Editing a minibinder against a Priestia STAS domain-containing protein

The target is a STAS domain-containing protein from Priestia.

Target sequence: MQYIQQEELHAIREIVLQRKEELAENKREDLAESHNIYTELTTFRIELLTTYADSLLMEKEAANEVIQHWGNNMANLLVNRGLPLNLALEEISYYRDVIGEIIKEEAKNNDFSLDAFYRVISHFNTIVDNAIQFVNKSYVKDYTEKINYAQYAIDELSVPVVRMTEEIGILPLVGDLDTKRAQYLMESALEKGSQYKLKYMNIELCYFSYLSIY

Starting binder: SSKKEKLLKRYNKLDKKRDELVKQQNRLIIELKVLKKASNDDDDDDDDDDFDDEDDKKRLKKLGLQLFENIEQLPKVQVELFEVDEEYEEAKQ

This is the structural model for those sequences.
């Protein structure tokens, strides 16, 4: 009884795999079709359809691995091409509806019980939710790494220590100070203090020293 | 229609700007990686070159600020592209 759905899941998977290229090509995009990136999107659409179809037959952890792989690669494409996350979310949602219709037709043709249909759709919706979750996580991660490159370069070079005497320095602080920025400023100030052989360093808040014209 | 042609022309201009920002971003990241690797290879000696170190630090800060500005600009262009695409889809009706 519990395995009646395996043969029907195989049928759904085979229908999706037979039609994956047609289904990927039938999604219309008028302005976006003029760009090379949308040829790559067709490849990712075929991979999404394959991932959805294969995941129907997998245990949760195996399905999560293939979904995560797709999500990581899609996020990488979007970040590297400067494209918005919405493109992936639209693809995920569109092909959820496409495969949902295939599942509905197979359920109708094979007289699924209400419980069997609900279990298949509920399982598929979990796969879709995980695709959304993984592409979001990977997109944020890749974008944050780019910000960290910029911030690291600025913070490492932007701590001025003003030498008042041979032994006394001043560290002017401007703007908001969070814990991570405070650590970078302190580490740089200690390095400069050691280079200059300072005995004292005053930390002074100089909000208007850089912006004061009036 | 004329509205569709104006939207397509604006889309292509914005998409060209997106592409230029991405190419700039990639160049800046590559240069930052090179300069970061060079600063980790110190020691050795001598010579130095405080001038070379100071020029490298000035270059690193300049690149970091340029990358930060690029990262701030790119989402604004992406939003405009999305809005133009939506207006174009509505105009197809």
């Amino acid at each position: 009884m519990q395995y009646i759905q395996q043969e029907e899941l195989h049928a759904i998977r085979e229908i999706v795999l037979q039609r994956k290229e047609e289904l990927a090509e039938n999604k219309r995009e008028d302005l976006a079709e003029s760009h090379n990136i949308y040829t790559e999107l067709t490849t990712f659409r075929i991979e999404l359809l394959t991932t959805y179809a294969d995941s129907l037959l997998m245990e949760k952890e195996a399905a999560n691995e293939v979904i995560q792989h797709w999500g990581n690669n899609m996020a990488n494409l979007l970040v590297n091409r400067g494209l918005p996350l919405n493109l992936a979310l639209e693809e995920i949602s569109y092909y959820r509806d496409v495969i949902g219709e295939i599942i509905k037709e197979e359920a109708k043709n094979n007289d699924f019980s209400l419980d069997a249909f609900y279990r298949v759709i509920s399982h598929f919706n979990t796969i879709v939710d995980n695709a959304i979750q993984f592409v979001n996580k990977s997109y944020v991660k890749d974008y944050t790494e780019k910000i960290n490159y910029a911030q690291y370069a600025i913070d490492e070079l932007s701590v001025p220590v003003v030498r008042m005497t041979e032994e006394i320095g001043i560290l002017p602080l401007v703007g908001d100070l969070d814990t991570k920025r405070a650590q970078y400023l302190m580490e740089s100030a200690l390095e400069k203090g050691s280079q200059y052989k300072l005995k004292y360093m005053n930390i002074e808040l100089c909000y208007f020293s850089y912006l004061s014209i009036y | 229609s004329s509205k569709k042609e104006k939207l397509l022309k604006r889309y292509n201009k914005l998409d060209k700007k997106r592409d230029e920002l991405v190419k700039q971003q990639n160049r800046l990241i590559i240069e930052l990686k090179v300069l970061k690797k060079a600063s980790n290879d110190d020691d050795d000696d001598d010579d130095d070159d405080d001038f070379d170190d100071e020029d490298d630090k000035k270059r690193l800060k300049k690149l970091g600020l340029q990358l930060f500005e690029n990262i701030e600009q790119l989402p604004k262009v992406q939003v405009e592209l999305f809005e133009v695409d939506e207006e174009y889809e509505e105009a197809k009706q």

All structures and binding outcomes here are computed predictions, not measurements.

1. Problem: Is the L32F+F68Y+F82W mutant likely to gain or lose affinity relative to its parent, the starting binder? Solution: It is likely to lose affinity. All three original side chains only graze the target. On binder helix 1, F32 now rests on target Y149 and Y152. On helix 2, W82 meets target N86, while Y68 hydrogen-bonds to the backbone of target S158 and V159. The binder shifts and loses contacts elsewhere, so the added bulk may be displacing it.

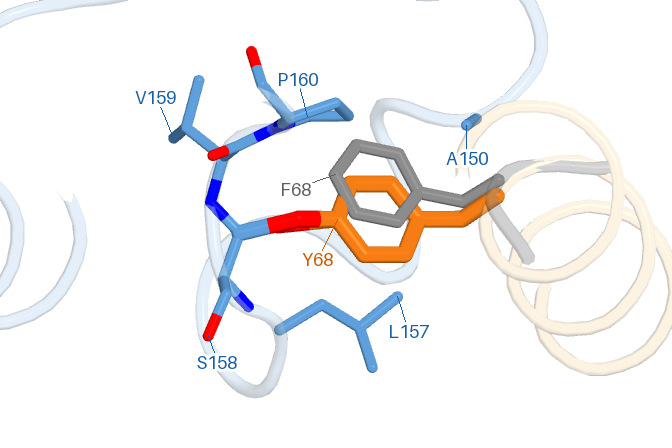
F68Y near target A150 and L157 to P160, with the old side chain gray, the new one orange and target residues blue. Throughout, dashed lines are the polar contacts of just the one model drawn; a bond that most other predictions lack is treated as absent in the text.

2. Problem: Is the binder improved by Q25L+L67Y+K92R? Solution: It appears not; predicted binding worsens sharply. In the parent, Q25 on helix 1 hydrogen-bonds to target K146, L67 on helix 2 lies against target Y149 and A150, and binder K92 has no lasting partner. The mutant cannot be placed reliably. Leucine's inability to keep the hydrogen bond, or crowding by tyrosine, could be responsible.

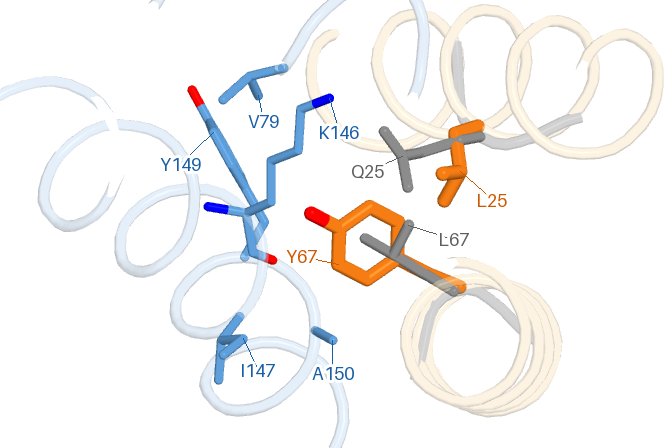
L67Y and Q25L near target V79, K146, I147, Y149 and A150.

3. Problem: Is K33R+L60Q predicted to bind more strongly or more weakly than the parent? Solution: Neither; it is about on par, and the parent stays. On helix 1, R33 hydrogen-bonds to target Y149, which lysine simply leans against. On helix 2, position 60 trades target L157 for A153. Both sites seem to accept these polar replacements without profiting.

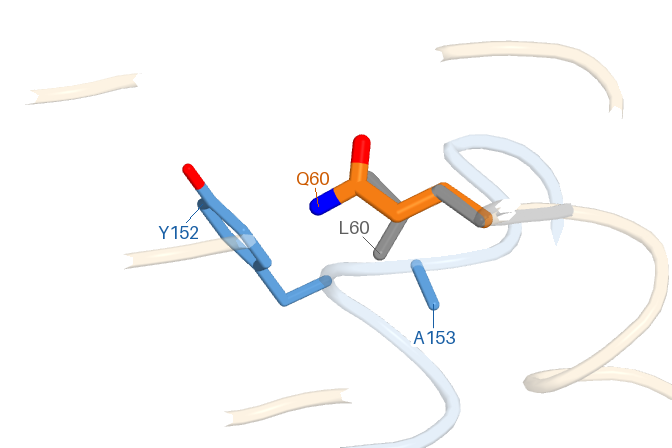
L60Q beside target Y152 and A153.

4. Problem: Should we expect L60R+L65R to boost binding? Solution: No, expect no real change. Of these helix 2 residues, R60 contacts target A153 instead of L157, and R65 preserves leucine's contact with target I154. Arginine's long hydrocarbon stem may stand in for leucine. Neither edit is adopted here.

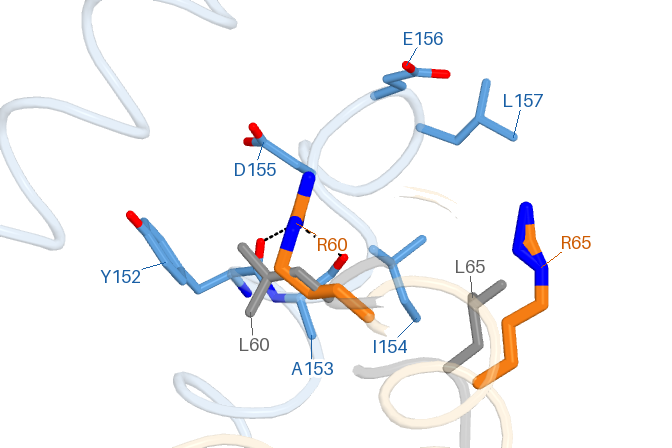
L60R and L65R along target Y152 to L157.

5. Problem: Is K58Q+E89D likely to gain or lose affinity? Solution: It is likely to lose affinity. On the parent's helix 2, K58 brushes target L157 and E89 sits near the like charge of target D30. Neither replacement holds a contact, and binder I71 loses target K146. Shortening the acid removes an apparent repulsion but supplies no new partner, and the loss cannot be assigned to either edit.

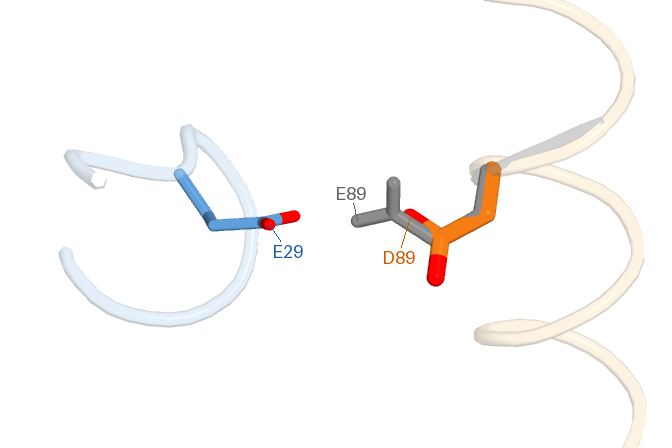
E89D with target E29.

6. Problem: Does R18Q+I71F+Y88S improve the binder? Solution: It appears not; predicted binding is far worse. The parent's R18, on helix 1, hydrogen-bonds to the backbone of target R81. On helix 2, I71 nestles among target Y143, K146 and I147, and binder Y88 touches target L31. With all three sites altered, no dependable complex emerges. Glutamine may lack the reach, phenylalanine may fit poorly, or serine may be too small.

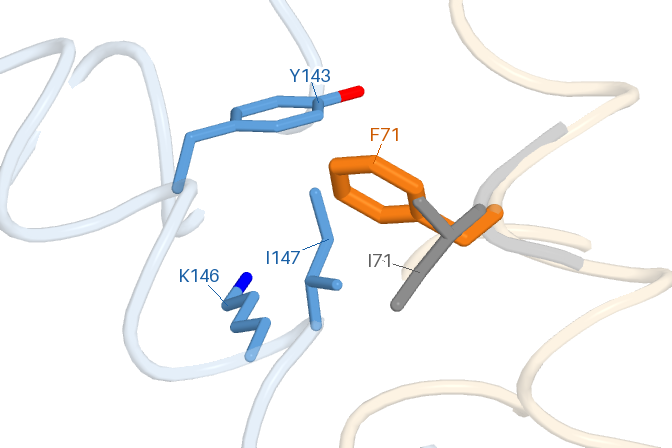
I71F among target Y143, K146 and I147.

7. Problem: Is Y11E+N26H+K57F a stronger or weaker binder than the parent? Solution: Weaker, by prediction. On helix 1, E11 keeps tyrosine's contact with target L31 but loses target H35, while position 26 stays unengaged. On helix 2, F57 gives up lysine's contact with target L157 and its proximity to positive target K192. The binder shifts, and its new hydrogen bond from D85 to target Y38 apparently cannot offset the lost packing.

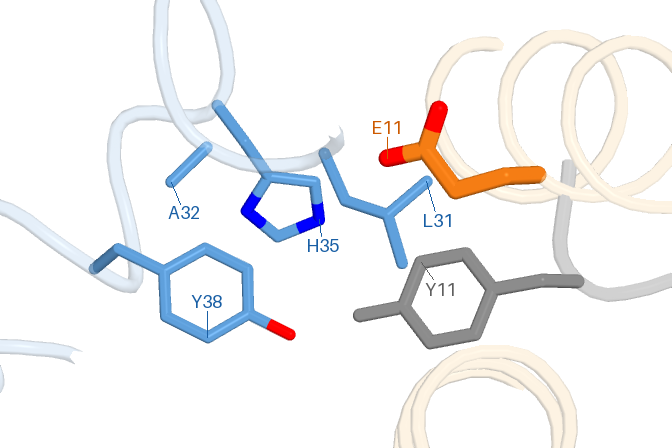
Y11E near target L31, A32, H35 and Y38.

8. Problem: Should we expect a boost from R18Q+Y88W? Solution: No, expect a steep decline. No credible bound arrangement remains. Again the edits alter binder R18, which engages target R81 to L83, and binder Y88, which meets target L31. The repeat casts suspicion on R18Q, but position 88 changes both times too, so neither is isolated.

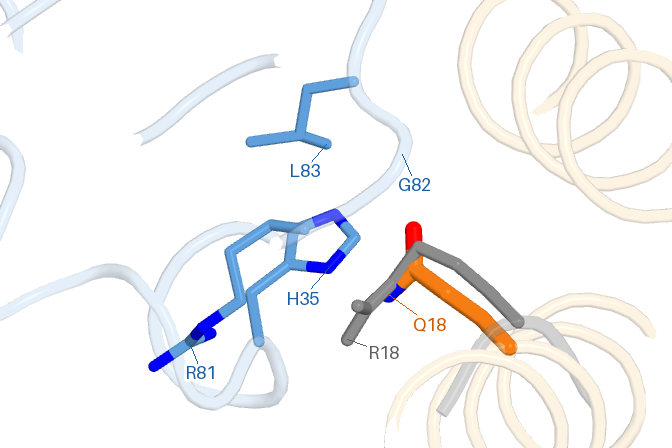
R18Q near target H35, R81, G82 and L83.

9. Problem: Is L8A+G64L likely to gain or lose affinity? Solution: It is likely to lose a great deal. In the parent, L8 on helix 1 contacts target L31, and G64 on helix 2 skims target A150, A153 and I154. The mutant's placement is uncertain. Glycine lets helices approach closely, so leucine may wedge them apart, though trimming binder L8 could also matter.

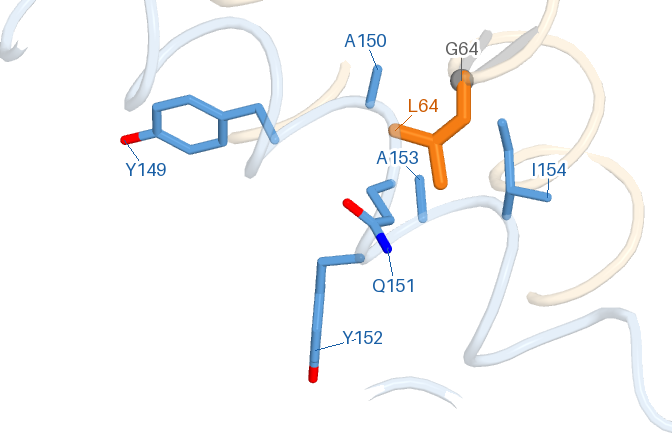
G64L facing target Y149 to I154.

10. Problem: Is the binder improved by I29L+L74F+K92H? Solution: It appears not; computed binding worsens greatly. The parent's I29, on helix 1, rests against target K146. On helix 2, L74 meets target G82, while binder K92 has no regular contact. The mutant finds no convincing fit. Positions 29 and 74 remain hydrophobic, so shape may matter there, but the contacts do not identify the cause.

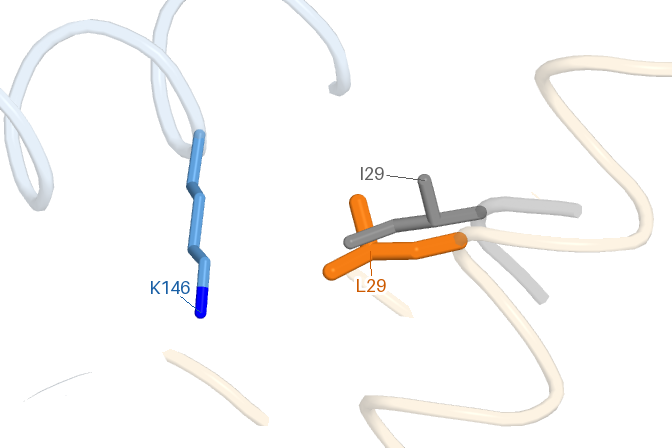
I29L beside target K146.

11. Problem: Is K33D+E89R stronger or weaker than the parent? Solution: It is predicted to be stronger and becomes the parent. On helix 1, D33 replaces lysine's packing against target Y149 with a hydrogen bond. On helix 2, position 89 exchanges a likely repulsion from target D30 for a salt bridge with target E90. That charge reversal is a plausible source of the gain, since mutant 3 also bonds to target Y149 without benefit, but neither edit is tested alone.

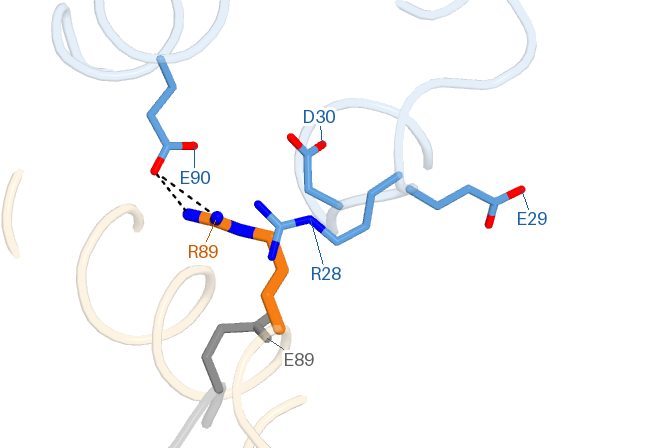
E89R near target R28, E29, D30 and E90.

12. Problem: Should we expect L60R+G64I+F68S to boost binding? Solution: No, expect a large decline. Along the parent's helix 2, L60 touches target L157, G64 lies close to target A150, A153 and I154, and F68 covers target A150. The mutant has no trustworthy placement. Since L60R is tolerated in mutant 4, the likelier causes are a branched side chain in glycine's narrow space and loss of the aromatic ring.

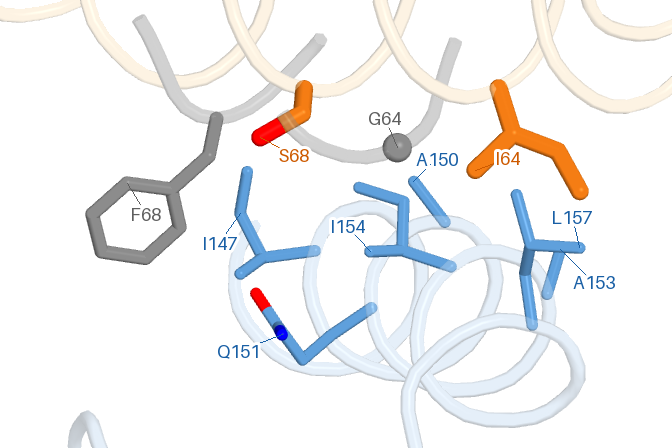
G64I and F68S near target I147, A150, A153 and I154.

13. Problem: Is K36R+L60Y+E86Y likely to gain or lose affinity? Solution: Likely neither; affinity probably holds, and the parent stays. On helix 1, R36 loosens lysine's contact with target Y152. On helix 2, Y60 meets target A153 and E156 instead of L157, and position 86 remains unengaged. Binder D49 gains a hydrogen bond to target Y152 and binder F68 reaches target I154, yet these additions bring no clear advantage.

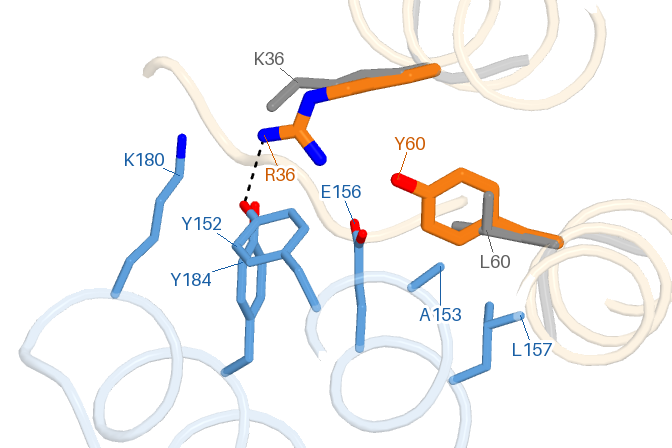
L60Y and K36R near target Y152, A153, E156 and L157.

14. Problem: Does K36F+L60R improve the binder? Solution: It appears so; predicted binding improves, and both edits carry forward. Where K36 on helix 1 meets only target Y152, phenylalanine spreads across target Y149, Y152 and A153, a largely nonpolar patch suited to a ring. On helix 2, R60 leaves target L157 and just grazes target A153. K36F probably drives the gain, given mutant 4's unchanged result, even though binder R18 and F82 lose some packing.

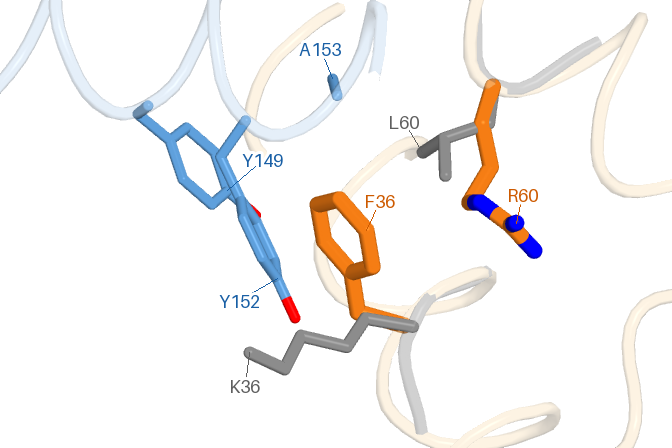
K36F and L60R near target Y149, Y152 and A153.

15. Problem: Is Y11L+R18K+R59E stronger or weaker than the parent? Solution: Stronger, as modelled, and it becomes the parent. On helix 1, L11 loses tyrosine's contact with target L31. Binder K18 keeps the hydrogen bond to the backbone of target R81 without arginine's close approach to that residue's positive charge, which may ease repulsion. On helix 2, position 59 has no stable partner before or after. Binder F68 and F82 gain target I147 and P84 respectively, while binder L74 loses target G82. No single edit can be credited.

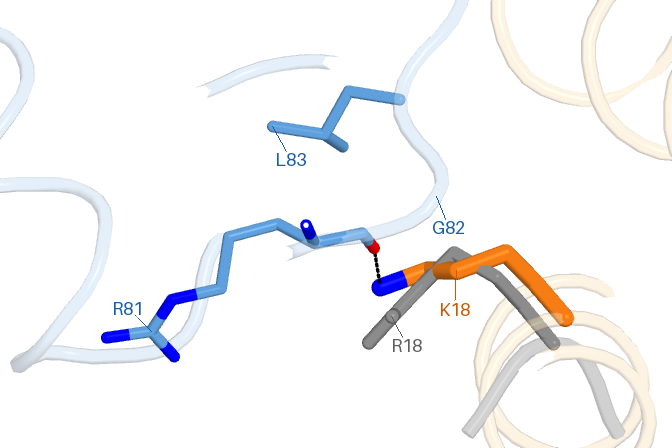
R18K beside target R81, G82 and L83.

16. Problem: Should we expect a boost from L8V+L32I? Solution: No, expect a severe decline. On the parent's helix 1, L32 sits against target Y149 and A153, while binder L8 no longer has a consistent contact. The mutant does not dock convincingly. Both replacements branch next to the backbone and favor helices less than leucine does, so they may disturb the helix or its fit.

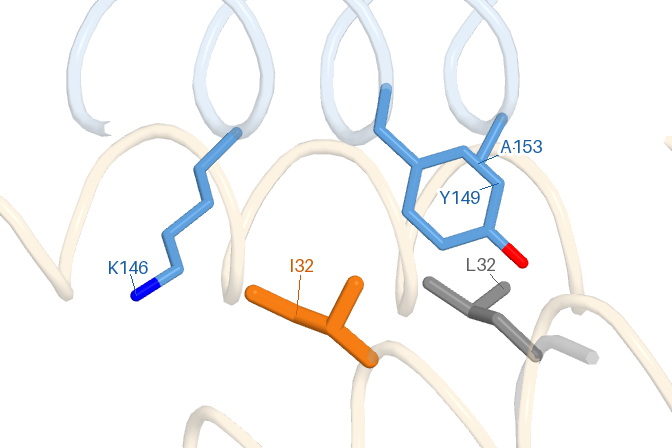
L32I near target K146, Y149 and A153.

17. Problem: Is L8F+R60F likely to gain or lose affinity? Solution: It is likely to lose heavily. The parent's L8 on helix 1 is unengaged, and R60 on helix 2 only brushes target A153, so contacts do not explain why the complex becomes uncertain. Tyrosine is tolerated at position 60 in mutant 13, whereas every mutant altering binder L8 fares badly. That leucine may support the binder's own structure, though it is never edited alone.

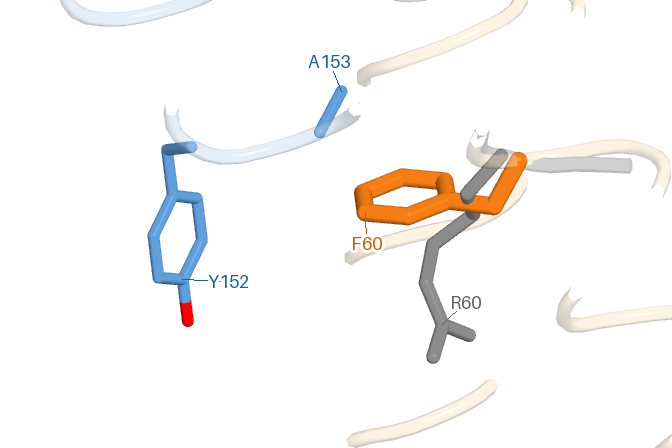
R60F beside target Y152 and A153.

The best design overall is mutant 15, which carries Y11L+R18K+K33D+K36F+R59E+L60R+E89R. It is predicted to bind far better than the start, with a confidently modelled interface.

Final binder: SSKKEKLLKRLNKLDKKKDELVKQQNRLIIELDVLFKASNDDDDDDDDDDFDDEDDKKERKKLGLQLFENIEQLPKVQVELFEVDEEYREAKQ

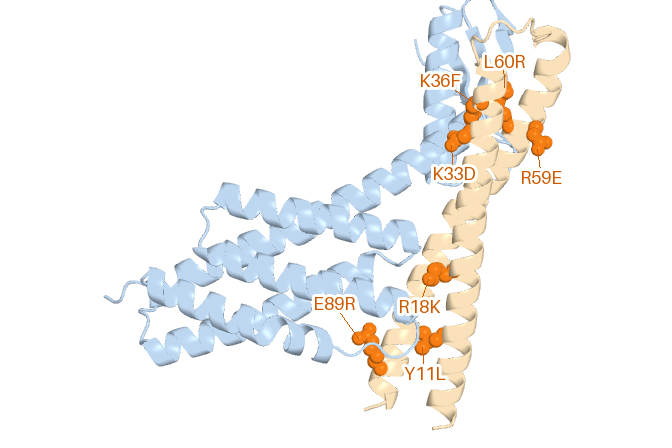
The final complex, with the target pale blue, the binder pale orange and side chains that differ from the start as orange spheres.

The predictions favor a closely fitted hydrophobic face along the target helix from Y143 to I154. Binder L32 and aromatic F36 cover the patch around target Y149 and A153, while binder I29, L65, L67, F68 and I71 supply further nonpolar packing. Hydrogen bonds join binder Q25 to target K146 and binder D33 to target Y149.

Around target R81 to P84, they favor side chains that donate hydrogen bonds to the backbone, as binder K18 and Q78 do, with the ring of binder F82 alongside. Positive charge suits binder positions 89 and 92, which form salt bridges with target E90 and D30 respectively. Binder position 60 accepts varied side chains.

The predictions argue against bulk at binder G64, replacing binder L8 or L32, swapping F68 for tyrosine or serine, and giving up the hydrogen bonds at positions 18 and 25. Each of these cautions is an inference from edits made in combination.